User: The target is a pentapeptide repeat-containing protein from an unclassified Mesorhizobium.

Target sequence: MADEIDLELVRSGAKDLSRTDLRHADLTGRDFSGADFSGAKLDRIRAKDANLSGANLSSASIVGADFFHANLTAAILPSVMVAVKITPT

Starting nanobody, numbered sequentially: QVQLVETGGGLVQAGGSLRLSCAASGRTSDLIIMAWFRQAPGTEREFVALISWDGRPIYADSVKGRFVISRDNDKNMAYLQMNSLKSEDTAIYYCGAVSIYSKPGSGPEGKFAYWGQGTQVTVSS

Backbone model:
């Protein structure tokens, strides 16, 4: 489950979200362009239609994450992606 | 480039009240969250309360209903009104802050880039 303080960081527009715990969070449609998610726990997030352009997801855990219609242009993705939904361009 | 200074600590009898203040100076325009943590001897720093720039607060369960966090964005101040104090509230209280560009770490205190030096609160029975 997502950390309550980390969710408030997201709501407040923080750009450095490294090592946050956002598991199961609903991030649908949010603008994370250029954000640093390195080492974050993003398992089973709902990130449909989110803007992750240029975002750094290196070393993040994204098991079961839903990036359907998310913008992943120039994003750095983790090497392990299990049960992840991504819309091809 | 943000400095935080806490004031208002002191000695108070159980059941009493204190109000802590945290003054922020320097590059304060990007501060998105201000918070209070506390640390008793032999323990880790414990989250108490935070307040976002738009006034939305979050409290630790142990202080809900007794403590009220507030902020004055024009003065770059955060306040912690502590009511119904208990001996268990005895600790050094630290003000913390997050800017839009802060780098969070692990754990609740690791999310805050800026810290004050702390102010002692002692609750006597």
């Amino acid at each position: 489950m997502a950390d309550e303080i980390d969710l408030e960081l997201v709501r407040s527009g923080a750009k450095d979200l490294s090592r946050t715990d956002l598991r199961h969070a609903d991030l649908t449609g949010r603008d994370f362009s250029g954000a640093d998610f390195s080492g974050a726990k993003l398992d089973r997030i709902r990130a449909k239609d989110a803007n992750l352009s240029g975002a750094n997801l290196s070393s993040a855990s994204i098991v079961g994450a839903d990036f359907f219609h998310a913008n992943l242009t120039a994003a750095i993705l983790p090497s392990v992606m299990v049960a992840v939904k991504i819309t091809p361009t | 480039q943000v400095q935080l200074v806490e004031t208002g600590g002191g000695l108070v009898q159980a059941g009493g009240s204190l109000r802590l203040s945290c003054a922020a100076s320097g590059r304060t325009s990007d501060l998105i969250i201000m918070a209070w943590f506390r640390q008793a001897p032999g323990t880790e720093r414990e989250f108490v309360a935070l307040i976002s720039w738009d006034g939305r607060p979050i409290y630790a369960d142990s202080v809900k209903g007794r403590f009220v966090i507030s902020r004055d964005n024009d003065k770059n101040m955060a306040y912690l009104q502590m009511n119904s104090l208990k001996s268990e509230d005895t600790a050094i209280y630290y003000c913390g802050a997050v800017s839009i560009y802060s780098k969070p770490g692990s754990g609740p205190e690791g999310k805050f880039a800026y810290w004050g030096q702390g102010t002692q609160v002692t609750v006597s029975s």

All structures and effects here come from computed predictions, not measurements.

What happens with the binder edits Leu50→Phe in CDR2 and Val98→Phe, Ser102→Lys and Pro108→His in CDR3?

Reply: This mutant is predicted to bind worse, so the starting design remains the baseline. Leu50 and Val98 originally rest against target Ile5 and Leu9, respectively, while Ser102 and Pro108 only graze the target. The phenylalanines may crowd the target's helix, but the mutant cannot be placed reliably enough to tell.

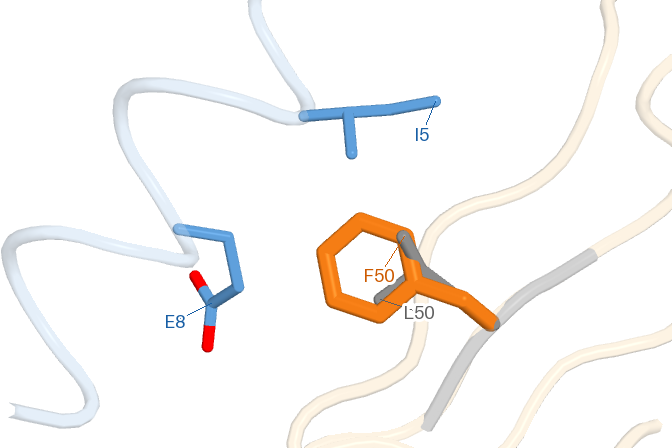
Leu50→Phe overlaid on the baseline pose near target Ile5 and Glu8, with the old side chain gray, the new one orange and target residues blue. These views use one predicted model apiece and draw its polar contacts as dashes; only those that persist from model to model count as bonds in the text.

User: What about Ile58→Leu in CDR2 with Pro104→Ile in CDR3?

Reply: Predicted binding is greatly improved, and both edits enter the baseline. Position 58 keeps target Glu4 and trades Glu8 for the hydrophobic Ile5, which binder Phe112 now also contacts. Ile104 retains proline's packing against target Asp16 and Leu17 and its backbone hydrogen bond to Arg19, and adds one to Asp16. Unlike proline, isoleucine has a backbone NH to donate, which may contribute, though neither edit is tested alone.

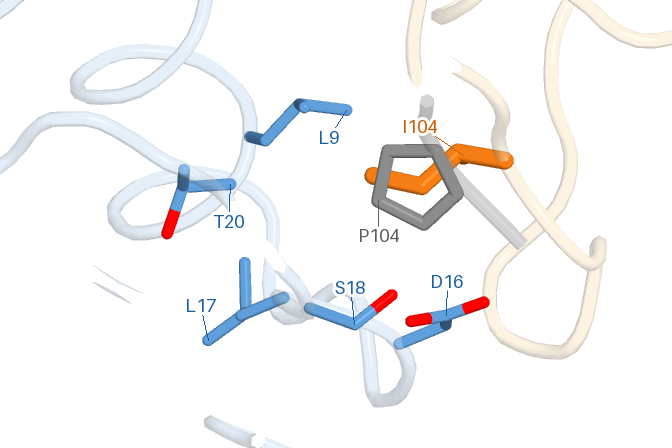
Pro104→Ile beside target Asp16, Leu17 and Ser18.

User: How do Ile33→Gly in CDR1 and Trp53→His in CDR2 fare?

Reply: They are expected to hurt considerably and are dropped. Ile33 covers target Glu8, Leu9 and Ser12, and Trp53 brushes Ser12, whereas neither replacement holds a steady contact. Binder Leu50, Tyr101 and Ile104 lose interactions too, suggesting that packing here supports the wider interface.

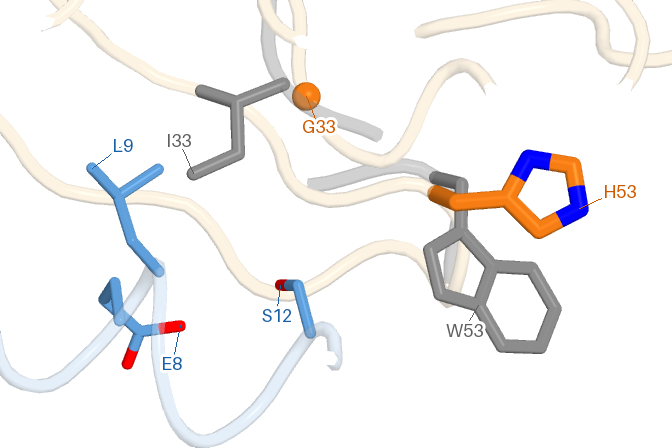
Ile33→Gly and Trp53→His near target Glu8, Leu9 and Ser12.

User: And Lys103→Arg with Ser106→Pro, both in CDR3?

Reply: Predicted binding is essentially unchanged, so the baseline stays. Arginine keeps the positive charge and makes the same salt bridges to target Asp16 and Asp36. Ser106 only skims target Arg19, leaving proline little to lose.

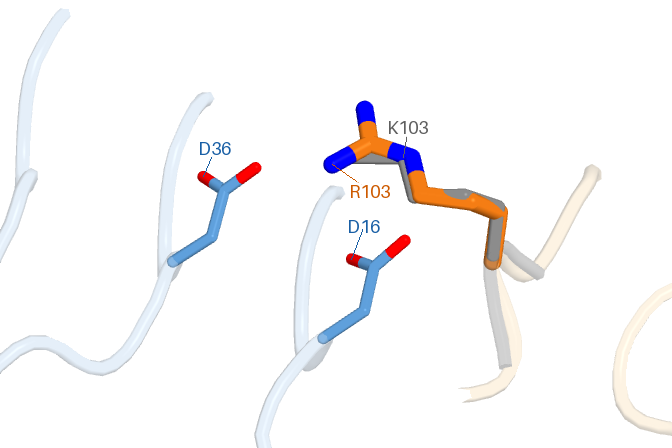
Lys103→Arg beside target Asp16 and Asp36.

User: What comes of Arg56→Tyr and Leu58→Ile in CDR2, plus Ile104→Glu and Phe112→Gly in CDR3?

Reply: The mutant ranks far lower and is set aside. It has no dependable pose, so any explanation is inference. Glycine removes the ring that lies against target Ile5, and glutamate may be repelled by target Asp16, where Ile104 packs. The CDR2 edits could also contribute.

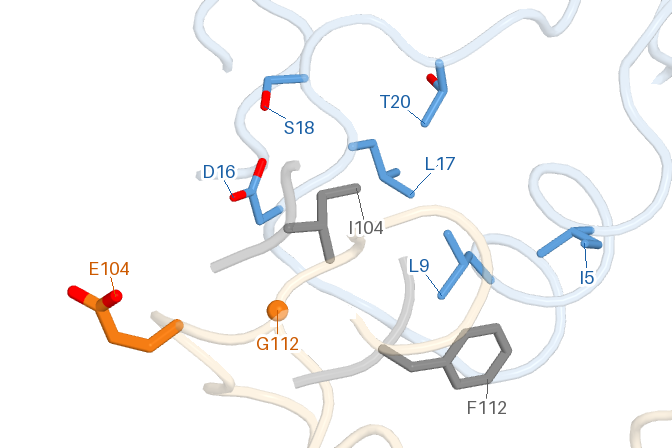
Ile104→Glu and Phe112→Gly overlaid on the baseline pose near target Ile5, Asp16 and Leu17.

User: Suppose CDR3 takes Ile100→Arg, Lys103→Arg, Ser106→Pro and Lys111→Arg?

Reply: That is expected to enhance affinity, and all four join the baseline. Arg111 keeps lysine's salt bridge to target Asp6 and its packing against Ile5 and Leu9, while adding a hydrogen bond to the backbone of Arg19. Position 100 preserves its backbone pairing with target Lys15 and shifts its packing from Gly13 to Lys15. Since the edits at 103 and 106 make little difference as a pair, the gain probably involves Arg100, Arg111 or both.

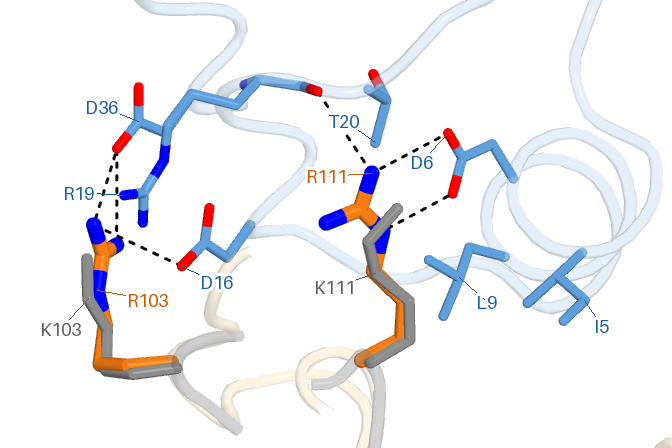
Lys111→Arg and Lys103→Arg with target Asp6, Asp16, Arg19 and Asp36.

User: What do Asp54→Glu in CDR2 and Ser99→Gly in CDR3 do?

Reply: This mutant is predicted to bind better and becomes the baseline. The longer Glu54 just reaches target Ser12, position 99 has no stable contact before or after, and binder Ser52 gains packing against target Glu8. These small changes do not clearly explain the improvement.

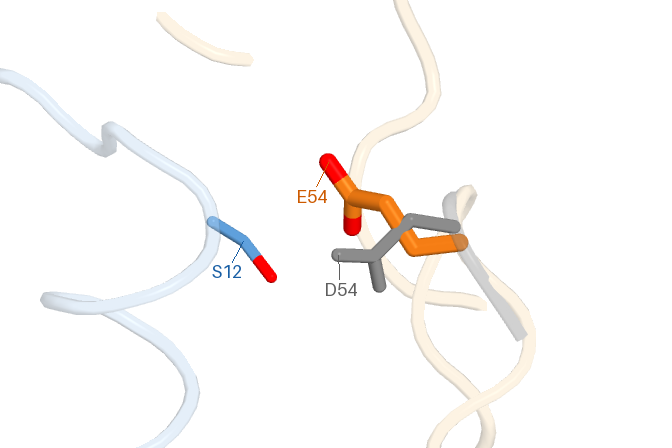
Asp54→Glu near target Ser12.

User: How about Ile32→Tyr in CDR1 with Tyr101→Glu, Ser102→Thr and Ile104→Leu in CDR3?

Reply: Predicted binding is sharply reduced, and the baseline holds. Position 32 loses target Ser12, and position 101 no longer lies against target Lys15. Leu104 gives up isoleucine's hold on target Asp16 and Leu17, and binder Arg100 loses its backbone pairing. Shape may matter as well as hydrophobicity at 104, but four simultaneous edits obscure the cause.

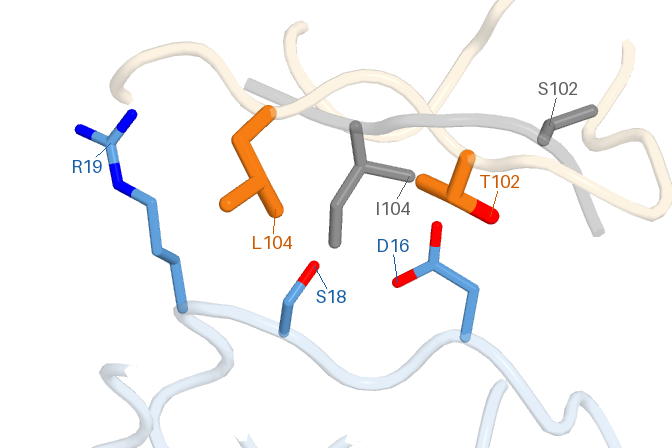
Ile104→Leu and Ser102→Thr near target Asp16, Ser18 and Arg19, with the baseline overlaid on the new pose.

User: What follows from Gly99→Ser, Arg100→Ala, Arg103→Lys and Ile104→Pro in CDR3?

Reply: The mutant ranks much lower and is not kept. Ala100 loses the hydrogen bonds to target Gly13 and Lys15. Target Asp16 loses both its salt bridge with position 103 and its hydrogen bond with the backbone at 104. Lysine makes that bridge in an earlier baseline, so the combination probably unsettles the loop.

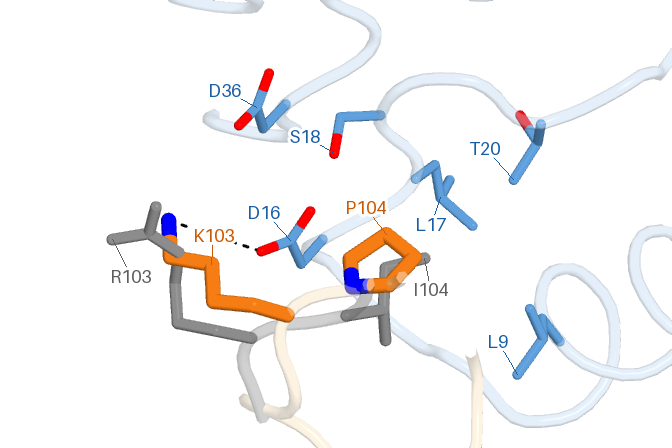
Ile104→Pro and Arg103→Lys near target Asp16, Leu17 and Asp36.

User: And Leu50→Trp in CDR2 with Arg111→Gly in CDR3?

Reply: These are expected to reduce affinity greatly, leaving the baseline as it is. No reliable pose emerges. Glycine cannot replace Arg111's salt bridge, hydrogen bond and packing, and tryptophan may be too large where Leu50 meets target Ile5 and Glu8.

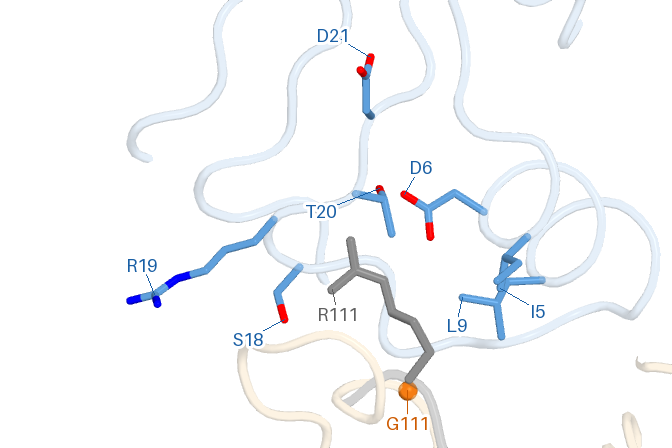
Arg111→Gly overlaid on the baseline pose near target Ile5, Asp6, Leu9 and Arg19.

User: What about Ile32→Gly in CDR1 with Arg111→Val in CDR3?

Reply: The pair is predicted to bind far worse and is discarded. Its placement is again uncertain. Valine is hydrophobic but short and uncharged, so it cannot bridge to target Asp6, while glycine removes the side chain covering target Ser12 and Ala14. Either loss could matter.

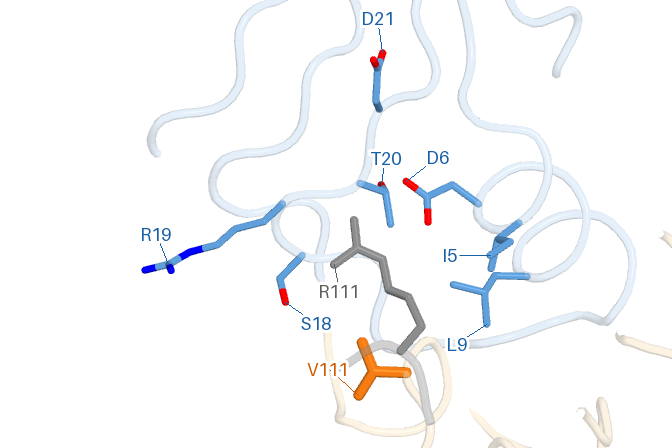
Arg111→Val overlaid on the baseline pose near target Asp6, Leu9, Arg19 and Thr20.

User: How do Leu50→Tyr in CDR2 and Pro108→Met in CDR3 compare?

Reply: They rank far below the baseline, which stays. Met108 packs against target Ile5, which proline only grazes, but Tyr50 loses leucine's close fit with Ile5 and Glu8. The binder shifts, and its Ile32 and Ile33 change partners. A bulky ring at 50 may be displacing it along the helix.

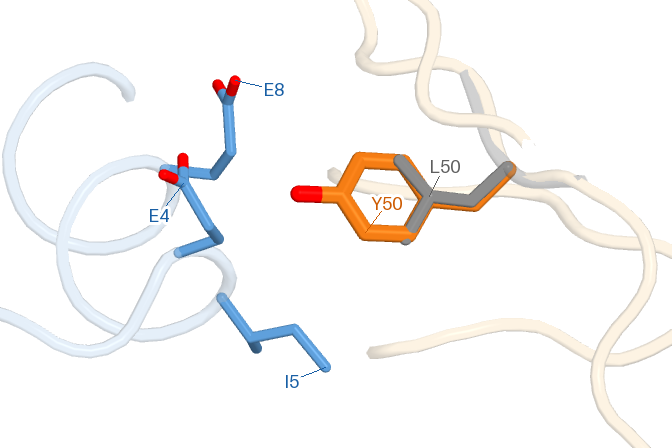
Leu50→Tyr near target Glu4, Ile5 and Glu8, with the baseline overlaid on the new pose.

User: What is the effect of Arg100→Gln and Arg103→Gly in CDR3?

Reply: They are expected to hurt badly, so neither is retained. Gln100 preserves the hydrogen bonds to target Gly13 and Lys15. Gly103, however, loses the salt bridge to target Asp16, and binder Ile104 loses its hydrogen bond to the same residue. That points toward position 103 without isolating it.

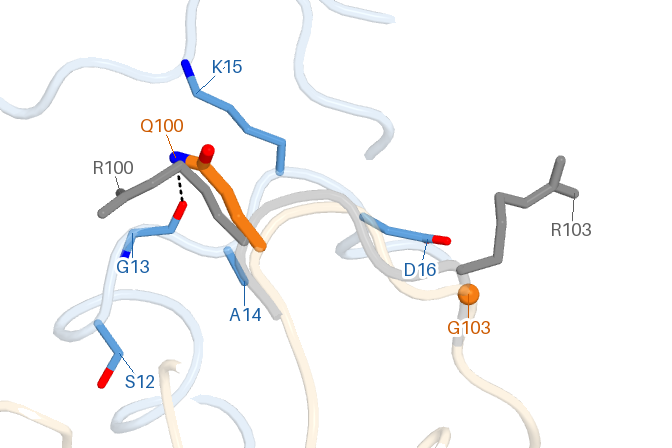
Arg100→Gln and Arg103→Gly beside target Gly13, Lys15 and Asp16.

User: And Arg100→Lys with Pro108→Tyr, also in CDR3?

Reply: Predicted binding is reduced, and the baseline stands. Lys100 keeps the backbone pairing with target Lys15 but lacks arginine's hydrogen bond to Gly13. Tyr108 adds contacts with target Asp3 and Ile5, yet binder Ser52, Arg56 and Arg111 each lose some packing. The losses apparently outweigh the additions.

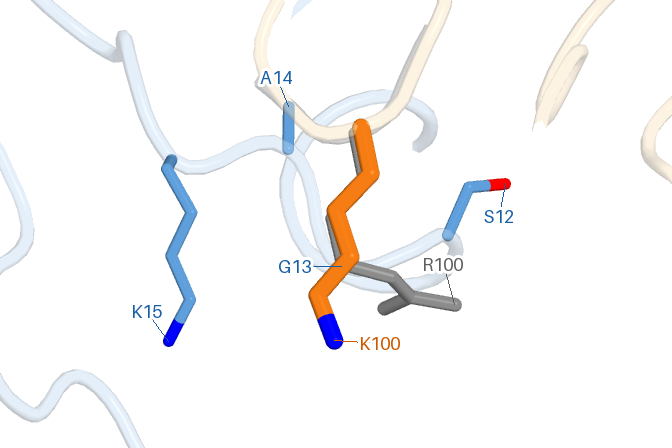
Arg100→Lys near target Ser12, Gly13, Ala14 and Lys15.

User: What happens with Ser102→Tyr and Phe112→Met in CDR3?

Reply: This mutant is predicted to bind much worse and is dropped. Tyr102, like serine, hardly reaches target Asp16, while Met112 loses phenylalanine's contact with target Ile5. Binder Arg103 and Arg111 gain polar interactions, but Ser52, Arg56 and Ile104 lose contacts. Flexible methionine may be a poor substitute for the ring.

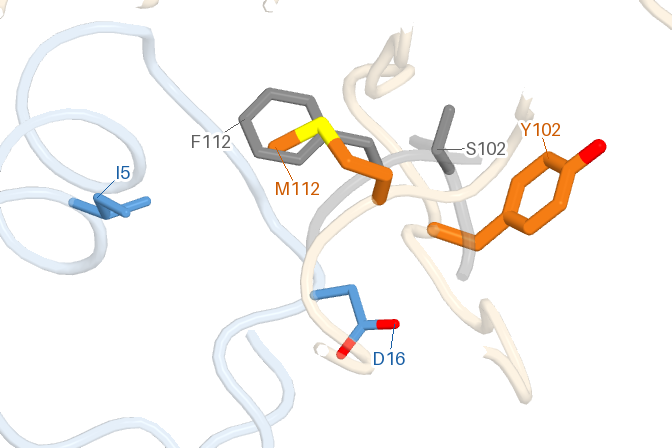
Ser102→Tyr and Phe112→Met with target Ile5 and Asp16.

User: How about Arg56→Gln in CDR2 and Ile104→Asn in CDR3?

Reply: A large reduction in affinity is expected, so the baseline is unchanged. Neutral Gln56 loses the salt bridge to target Glu8 and the packing against Arg11. Asn104 adds hydrogen bonds around target Ser18 and Arg19 but no longer packs against Leu17. Polar groups must shed water to form such bonds, so these may not repay the lost charge pairing and hydrophobic contact.

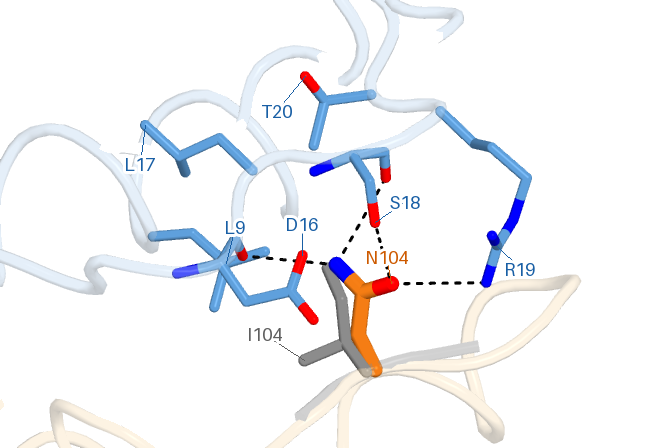
Ile104→Asn beside target Asp16, Leu17, Ser18 and Arg19.

User: Which design ranks highest overall?

Reply: It is the baseline carrying Asp54→Glu, Ile58→Leu, Ser99→Gly, Ile100→Arg, Lys103→Arg, Pro104→Ile, Ser106→Pro and Lys111→Arg. It is predicted to bind far better than the starting nanobody, with a confidently modelled interface.

Final sequence: QVQLVETGGGLVQAGGSLRLSCAASGRTSDLIIMAWFRQAPGTEREFVALISWEGRPLYADSVKGRFVISRDNDKNMAYLQMNSLKSEDTAIYYCGAVGRYSRIGPGPEGRFAYWGQGTQVTVSS

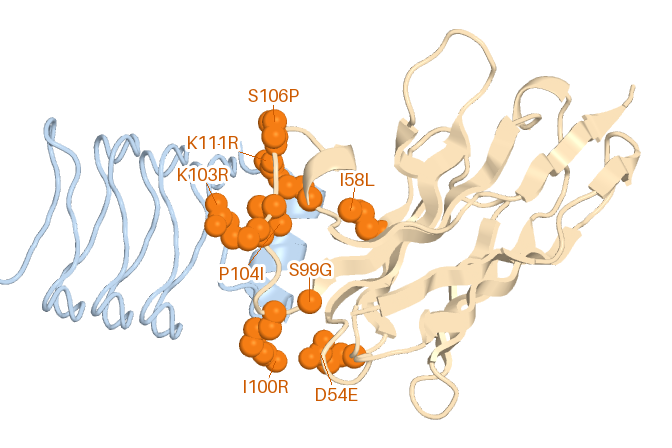
The final complex, with the target pale blue, the binder pale orange and side chains that differ from the start as orange spheres.

User: What does this target want from a binder?

Reply: Along the target's helix, the predictions favor closely fitted hydrophobic side chains. Binder Phe47, Leu50, Leu58 and Phe112 surround target Ile5, while binder Ile32 and Ile33 cover target Leu9, Ser12 and neighboring Ala14. They also favor positive charges at binder positions 56, 103 and 111, facing target Glu8, Asp16 and Asp6, respectively, with Arg111 long enough to touch both helix and loop.

Along the target's loop, the favored design uses backbone hydrogen bonds from binder Arg100 to target Lys15 and from binder Ile104 to target Asp16. Binder Tyr101 and Ile104 add packing against target Lys15 and Leu17.

The predictions argue against aromatic residues at binder position 50, glycine at 32, 33, 103, 111 or 112, and replacing Ile104. Each of those edits comes with others, so these preferences are inferred from combinations.